Student: The target is a type II toxin-antitoxin system RelE/ParE family toxin from Bacteroidota: MKRYTVVVSQTAERELSKLPARTVERIINVLKSLEQNPRPVSCRKLKGYKNLWRFRIGDYRVIYSIDDIILLVDVREAGHRKDIYNKL

The starting antibody Fv, with heavy (HC) and light (LC) chains each numbered sequentially, is: VH: QVQLEQSGAEVKKPGSSVKVSCKASGPIFNLHSLSWVRQAPGQGLEWMGRIRYDDGKTNYAQKFQGRVTFTADKSTATSYMELRSLKSEDTAVYYCARGTGNISNDSMNVWGLGTTVTVSS VL: DIVMTQSPLSLPVIPGEPASISCRSSQSLLNSNGRNLLDWYLQKPGQSPQLLIYLALIRASGVPDRFSGSGSGTDFTLTISRVEAEDVGVYYCLQTLQGPPHTFGGGTKLEIK

Here is the predicted structure of the unmutated complex.
């Protein structure tokens, strides 16, 4: 059975530390689920970017990349929807 | 900031035990396992074992099996390493380190500053 | 236990020149998913170790692109394309194959000539 490795970048870790605790708990649950399915129905691929995906929890977004060859999900950014796309 | 805070230096007699603490900060500590690595003076790194925060499961290097116990308290985000029946050869710096999420290996991308344990008569 | 053998034990280099460090394992580090479970760490003088490369090939966050990993199975290489003064320290490989124990290599000390 394929099982992806999910890693959280230092940048994303720092950004998660600034978010409300309840939101972070919900984000963590989704991150755990990406191990089995990196493309859940609720995610979307970001147009105009090479291989970036996002899911959302309320007003917050989490941006990640998927490498299907080495089975790696790399969590790149996390933040409020108003701020997160400005840094891409 | 995400950091691992370790307890202070210890001086111990042979035959005694030492318990080193490692407190994680930051919101995602429970996605990671915690590893313990030691380094005797002038020597290389030696992997001791790991503990998973979510279920408390442990794996120890064979050399330490029976002498070491790892525990973790999720409510305080603190892990402990207890090494019993100390010998002078156990004099070392003891590091805690955590992995990155559910990475399939126990890669260690966040490290504590180390706790010096000196075993001398 | 899986034995990890590093070479050379000591590596004097001139700043600006490339360097390579070898790590060989006593058995294959490929897991059932076809990934090589091999890390590289640097311990700078007086500091805790820091992760450079994981899964044999992937740079950790914040690691300069002059560091690269290569190899598969039992033979692995860390390459520094242009050595800088801040790269001095001891380099360790670590195998993290499922079914611990994990084991470090003996280390390679990189020094400026």
């Amino acid at each position: 059975m394929k099982r992806y490795t999910v890693v959280v970048s230092q940048t994303a870790e720092r950004e998660l530390s600034k978010l409300p605790a309840r939101t972070v708990e919900r984000i963590i649950n989704v991150l755990k689920s990406l191990e089995q399915n990196p493309r859940p129905v609720s995610c979307r691929k970001l147009k105009g970017y090479k291989n970036l995906w996002r899911f959302r929890i309320g007003d917050y977004r989490v941006i990640y990349s998927i490498d299907d060859i080495i089975l790696l999900v790399d969590v790149r950014e996390a933040g409020h929807r108003k701020d997160i796309y400005n840094k891409l | 900031q995400v950091q691992l805070e370790q307890s202070g230096a210890e001086v111990k007699k042979p035959g005694s035990s030492v318990k080193v603490s490692c407190k994680a900060s930051g919101p995602i500590f429970n996605l990671h396992s915690l590893s313990w690595v030691r380094q005797a003076p002038g020597q290389g790194l030696e992997w001791m074992g790991r503990i998973r925060y979510d279920d408390g499961k442990t794996n120890y290097a064979q050399k330490f099996q029976g002498r070491v116990t790892f525990t973790a308290d999720k409510s305080t985000a603190t892990s402990y390493m207890e090494l019993r029946s100390l010998k002078s050869e156990d004099t070392a710096v003891y590091y805690c380190a955590r992995g990155t999420g559910n990475i399939s290996n126990d890669s260690m991308n966040v490290w504590g500053l180390g706790t010096t344990v000196t075993v001398s008569s | 236990d899986i034995v990890m053998t590093q070479s050379p034990l000591s590596l004097p280099v001139i700043p600006g020149e490339p360097a390579s460090i070898s790590c060989r394992s006593s058995q294959s580090l490929l897991n059932s998913n076809g990934r090589n479970l091999l890390d590289w760490y640097l311990q700078k003088p007086g500091q805790s170790p820091q992760l450079l490369i994981y899964l044999a090939l992937i740079r950790a966050s914040g690691v300069p692109d002059r560091f690269s990993g290569s190899g598969s199975g039992t033979d692995f290489t860390l390459t520094i394309s242009r050595v800088e003064a801040e790269d001095v320290g001891v380099y360790y490989c670590l195998q993290t194959l499922q079914g611990p124990p994990h084991t470090f290599g003996g280390g390679t000390k990189l020094e400026i000539k």

All structures and outcomes here come from computation, not measurement.

Could editing HC Ile28 to Val give the binder a tighter hold on the target?

Tutor: No, the predicted hold is looser. HC Ile28, in CDR-H1, packs against the target's Val8, Glu13 and Ile28. Valine is a carbon shorter and may underfill that space, though the variant cannot be placed reliably enough to tell. The starting design remains the reference.

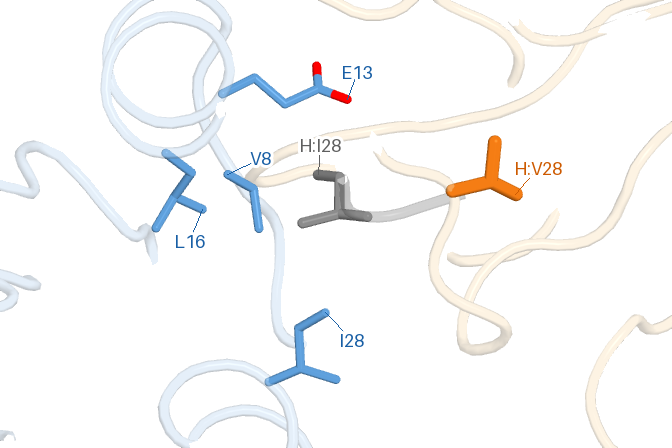
HC Ile28 to Val, overlaid on the reference pose near target Val8, Glu13 and Ile28, with the old side chain gray, the new orange and target residues blue. Dashes in these pictures mark polar contacts in a single prediction; only those that persist from model to model count as bonds in the text.

Student: If we change LC Asn33 to Lys, do we lose affinity?

Tutor: Yes, predicted affinity falls, so the edit is dropped. This CDR-L1 asparagine rests against target Leu71. The variant's pose is uncertain, but a positive charge may be unwelcome so near the target's Lys2 and Arg3.

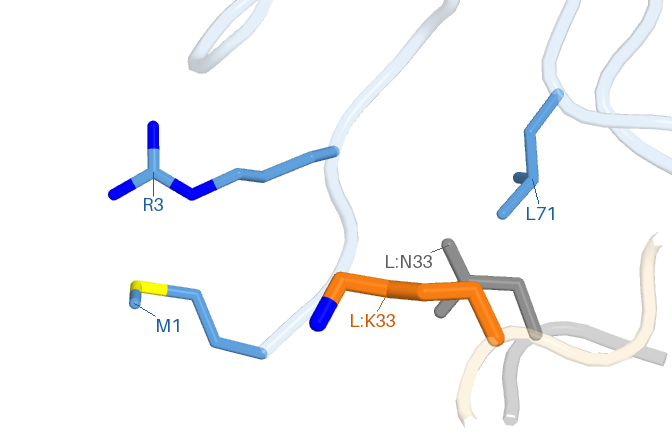
LC Asn33 to Lys, with target Met1, Arg3 and Leu71.

Student: Does the LC Ser61 to Gly variant enhance binding?

Tutor: No, computed binding is essentially unaltered, and the reference stands. Glycine gives up this CDR-L2 serine's packing on target Gln10, while LC Leu55 picks up target Thr5. The serine's contact seems dispensable.

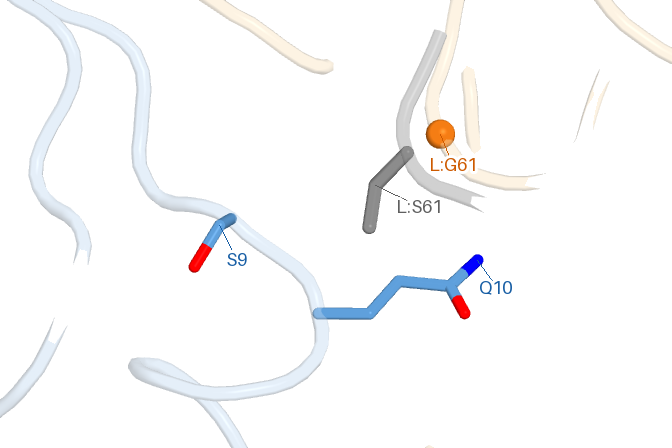
LC Ser61 to Gly, with target Ser9 and Gln10.

Student: Does LC Ser61 to Asp strengthen binding?

Tutor: Yes, it is predicted to, and this variant becomes the reference. Aspartate packs against target Ser9 as well as Gln10 and hydrogen-bonds to the Gln10 backbone. A carboxylate suits the start of a helix, where backbone NH groups lack partners, which may explain the gain.

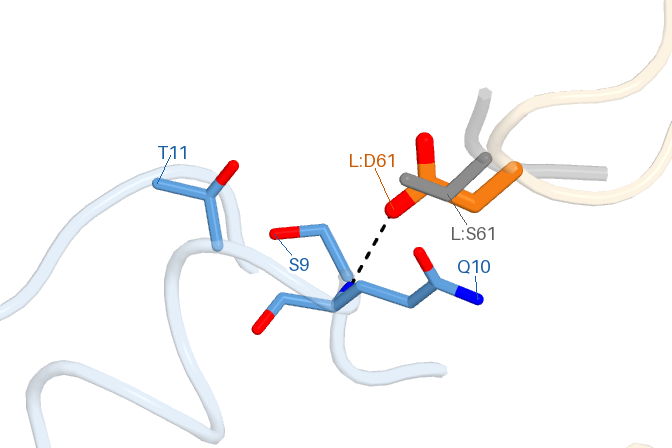
LC Ser61 to Asp, with target Ser9, Gln10 and Thr11.

Student: Would HC Arg98 to Lys strengthen the binder's grip?

Tutor: No, the modelled grip is far weaker, so arginine stays. HC Arg98, at the base of CDR-H3, forms a salt bridge with target Glu13. Lysine keeps the charge yet yields no trustworthy pose, suggesting that arginine's reach and broad guanidinium group matter.

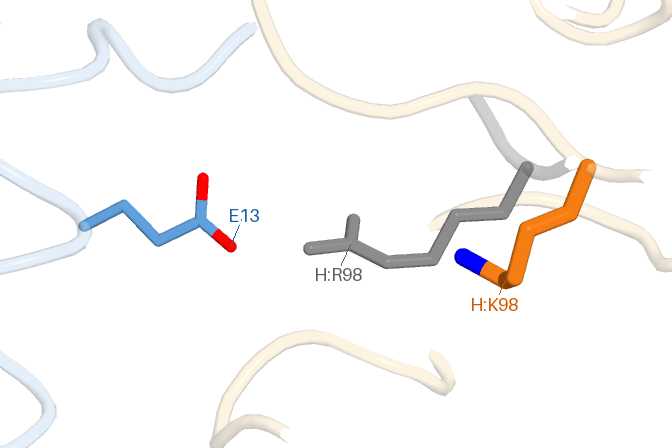
HC Arg98 to Lys, with target Glu13.

Student: Could HC Asn105 to Thr, together with LC Asp61 to Thr, tighten the hold?

Tutor: No, a looser hold is predicted, and neither edit is kept. HC Asn105 only grazes target Thr5, whereas LC Asp61 hydrogen-bonds to the target's Gln10 backbone. Losing the carboxylate is a plausible cause, but the pose is uncertain and the effects cannot be separated.

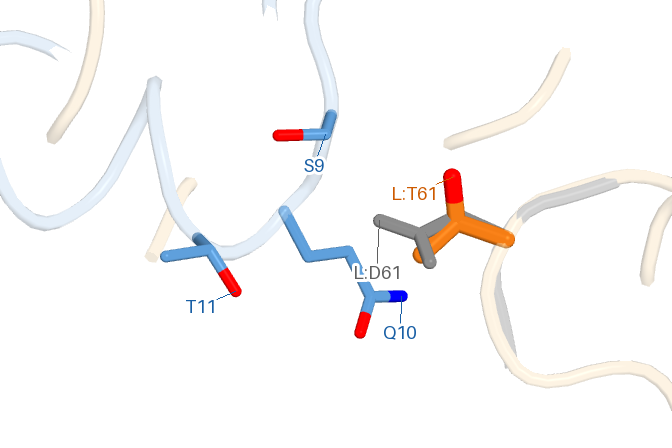
LC Asp61 to Thr, overlaid on the reference pose near target Ser9, Gln10 and Thr11.

Student: If we change LC Tyr54 to Lys, do we lose affinity?

Tutor: Yes, predicted affinity falls sharply, so tyrosine stays. This framework residue lies against Val7 on a target strand. No reliable pose emerges with lysine, whose flexible, charged side chain probably covers that hydrophobic spot poorly compared with a ring.

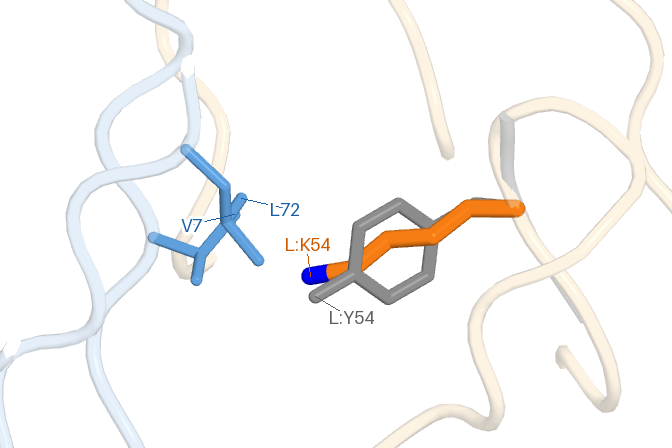
LC Tyr54 to Lys, overlaid on the reference pose near target Val7 and Leu72.

Student: Does the variant with LC Asn33 to Asp and LC Arg35 to Gln enhance binding?

Tutor: Yes, it enhances computed binding and becomes the reference. LC Asp33 packs against target Lys2 and Leu71, which asparagine only brushes in the previous reference. LC Gln35 keeps arginine's hydrogen bonds to target Thr5 and the backbone of Ile70 and Leu71, but loses the bond to the Arg3 backbone and the packing on Leu71. HC Asn102 also slips off target Thr5. Both edits make CDR-L1 less positive beside the target's basic N-terminus, a likely benefit, though neither can be credited alone.

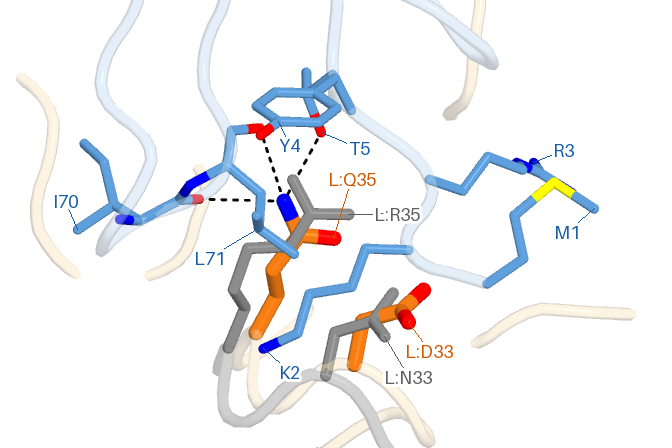
LC Asn33 to Asp and LC Arg35 to Gln, with target Lys2, Arg3, Thr5, Ile70 and Leu71.

Student: Does LC Tyr54 to Ala, combined with LC Asp61 to Tyr, strengthen binding?

Tutor: No, predicted binding gets much weaker, and both are discarded. LC Ala54 lets go of target Val7. LC Tyr61 spreads over target Val7, Val8 and Ser9 and hydrogen-bonds to Asp74, but the bond to the Gln10 backbone disappears. CDR-H1 gains some packing while CDR-L1 loses contacts with target Ile70 and Leu71. New contacts apparently fail to replace the old ones.

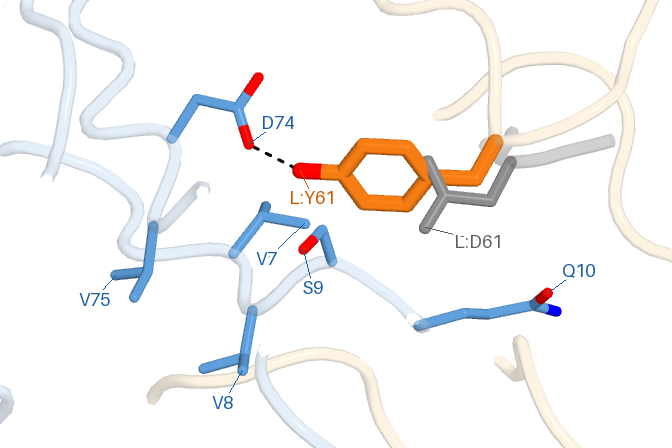
LC Asp61 to Tyr, with target Val7, Val8, Ser9, Gln10 and Asp74.

Student: Would HC Leu31 to Ile plus HC Gly101 to Ala strengthen the grip?

Tutor: No, the modelled grip weakens, and the reference stands. HC Leu31 packs against target Ile28 and Lys32, and HC Gly101 skims the target's Val6 to Val8. Neither replacement makes a lasting contact. Isoleucine branches nearer the backbone and may fit the helix less well, but either edit could be responsible.

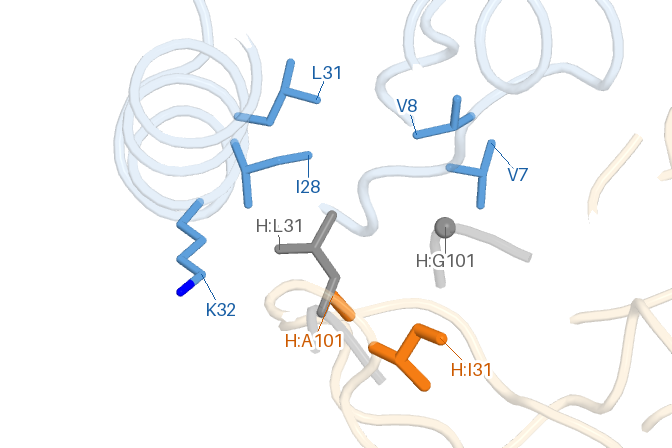
HC Leu31 to Ile and HC Gly101 to Ala, with target Val7, Val8, Ile28 and Lys32.

Student: Could HC Thr100 to Val give a tighter hold?

Tutor: Yes, the predicted hold is tighter, making this the reference. Both residues only graze the target around Val7 and Val8, but HC Asn102 now forms hydrogen bonds with the target's Val6 backbone and Glu35. Replacing a hydroxyl with a methyl may help CDR-H3 settle against this hydrophobic strand.

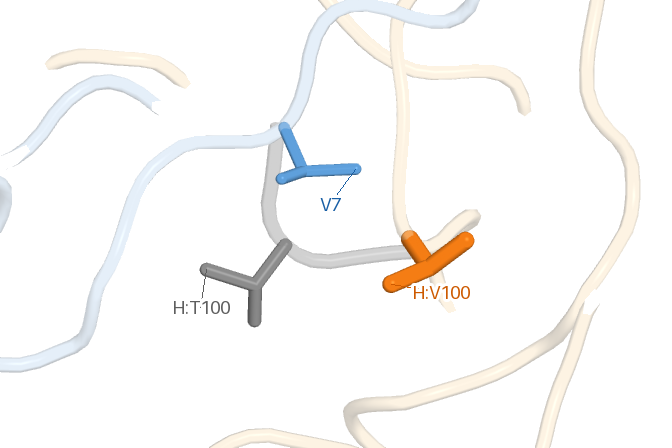
HC Thr100 to Val near target Val7, with the earlier binder overlaid on the new pose.

Student: If we change HC Leu31 to Tyr, LC Asp33 to Met and LC Leu55 to Ala, do we lose affinity?

Tutor: Yes, predicted affinity falls, and none is kept. HC Tyr31 trades packing on target Lys32 for Val6 and Leu31, and hydrogen-bonds to the Val6 backbone. LC Met33 touches target Lys2 instead of Leu71, LC Ala55 loses target Thr5, and LC Tyr54 comes off target Val7. The light chain's losses may outweigh the tyrosine's gains.

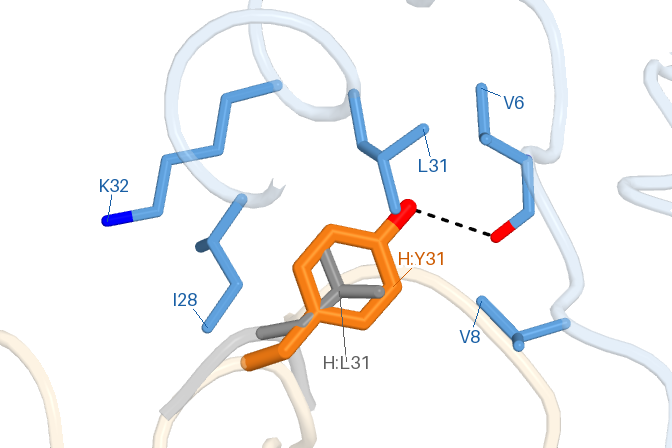
HC Leu31 to Tyr, with target Val6, Leu31 and Lys32.

Student: Does the LC Asp61 to Leu variant enhance binding?

Tutor: No, it reduces computed binding, so aspartate stays. Leucine still touches target Gln10 but loses the hydrogen bonding there and the packing on Ser9, and LC Tyr54 leaves target Val7. Nonpolar bulk seems ill suited to this polar spot.

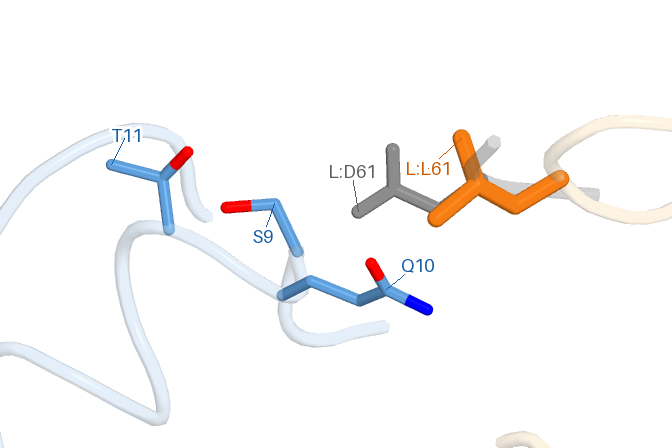
LC Asp61 to Leu, with target Ser9, Gln10 and Thr11.

Student: Does LC Asp61 to Ala strengthen binding?

Tutor: No, predicted binding stays about the same, and the reference is unchanged. Alanine keeps none of aspartate's contacts with target Ser9 and Gln10, and LC Tyr54 again loses target Val7, so the contacts do not explain the tie. Aspartate's bonds are apparently not essential here, and leucine's bulk may be what costs it.

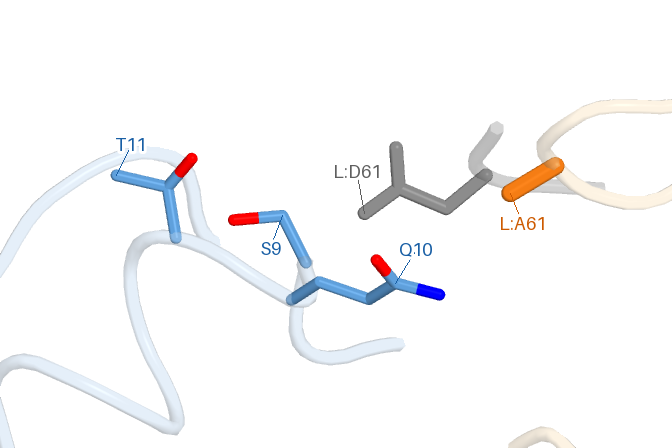
LC Asp61 to Ala, with target Ser9, Gln10 and Thr11.

Student: Would HC Gly101 to Ala, HC Asn102 to Leu and HC Ile103 to Gly strengthen the grip?

Tutor: Yes, they strengthen modelled binding, and this variant becomes the reference. HC Leu102 keeps the backbone-to-backbone hydrogen bond with target Val6, gives up asparagine's bond to Glu35, and packs against target Val6, Val8 and Leu31. HC Ala101 and Gly103 hardly touch the target, while HC Leu31 regains target Ile28. Filling the hydrophobic patch between strand and helix is a plausible cause, though the edits are not tested singly.

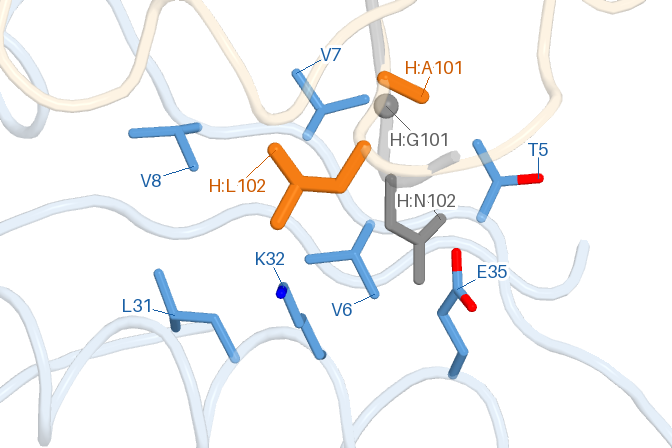
HC Asn102 to Leu and HC Gly101 to Ala, with target Val6, Val8, Leu31 and Glu35.

Student: Could HC Val100 to Ile, HC Ala101 to Glu and HC Leu102 to Ile tighten the hold?

Tutor: No, the predicted hold is looser, so the reference stands. HC Ile100 now packs on target Val7. HC Glu101 forms a salt bridge with target Arg3 but sits near the like-charged Glu35, and HC Ile102 keeps its backbone bond while losing target Val8. Repulsion and poorer packing could each contribute.

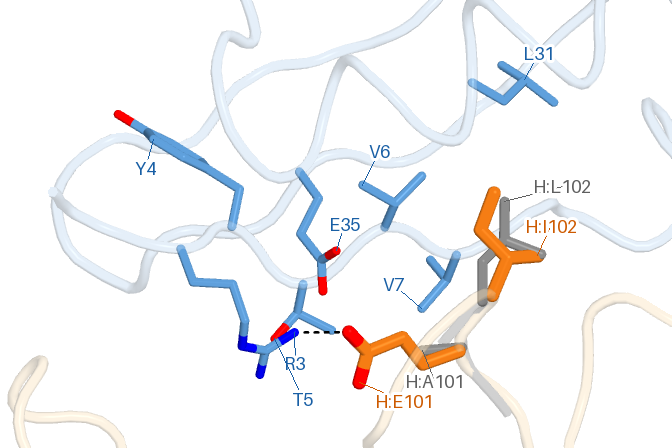
HC Leu102 to Ile and HC Ala101 to Glu, with target Arg3, Val6, Leu31 and Glu35.

Student: Which design comes out best overall?

Tutor: The current reference, predicted to bind far better than the start, with a confidently modelled interface. It carries HC Val100, Ala101, Leu102 and Gly103, and LC Asp33, Gln35 and Asp61: VH: QVQLEQSGAEVKKPGSSVKVSCKASGPIFNLHSLSWVRQAPGQGLEWMGRIRYDDGKTNYAQKFQGRVTFTADKSTATSYMELRSLKSEDTAVYYCARGVALGSNDSMNVWGLGTTVTVSS VL: DIVMTQSPLSLPVIPGEPASISCRSSQSLLNSDGQNLLDWYLQKPGQSPQLLIYLALIRADGVPDRFSGSGSGTDFTLTISRVEAEDVGVYYCLQTLQGPPHTFGGGTKLEIK

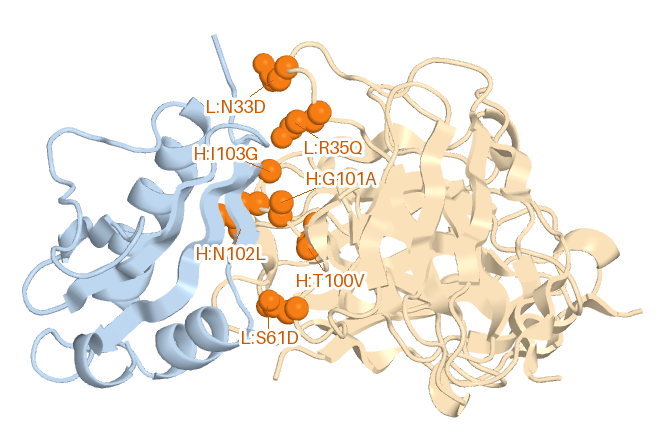
The final complex, target pale blue and binder pale orange, with side chains that differ from the start as orange spheres.

Student: What does this target want from a binder?

Tutor: The predictions favor hydrophobic cover for its strand and neighboring helix: HC Ile28 against target Val8 and Ile28, LC Tyr54 over target Val7, and HC Val100 close by. The best design also sets HC Leu102 against target Val6, Val8 and Leu31, with its backbone paired to Val6.

Among polar contacts, they favor arginine at HC 98 for target Glu13, and LC Asp33 with Gln35 beside the basic N-terminus, the glutamine bonding to target Thr5 and the Ile70 and Leu71 backbone. LC 61 suits aspartate next to target Gln10, though small residues are tolerated.

They disfavor shortening HC Ile28, lysine at HC 98, LC 33 or LC 54, and nonpolar bulk at LC 61. Less certainly, they warn against placing an acid near target Glu35 or replacing the leucines at HC 31 and 102 with isoleucine.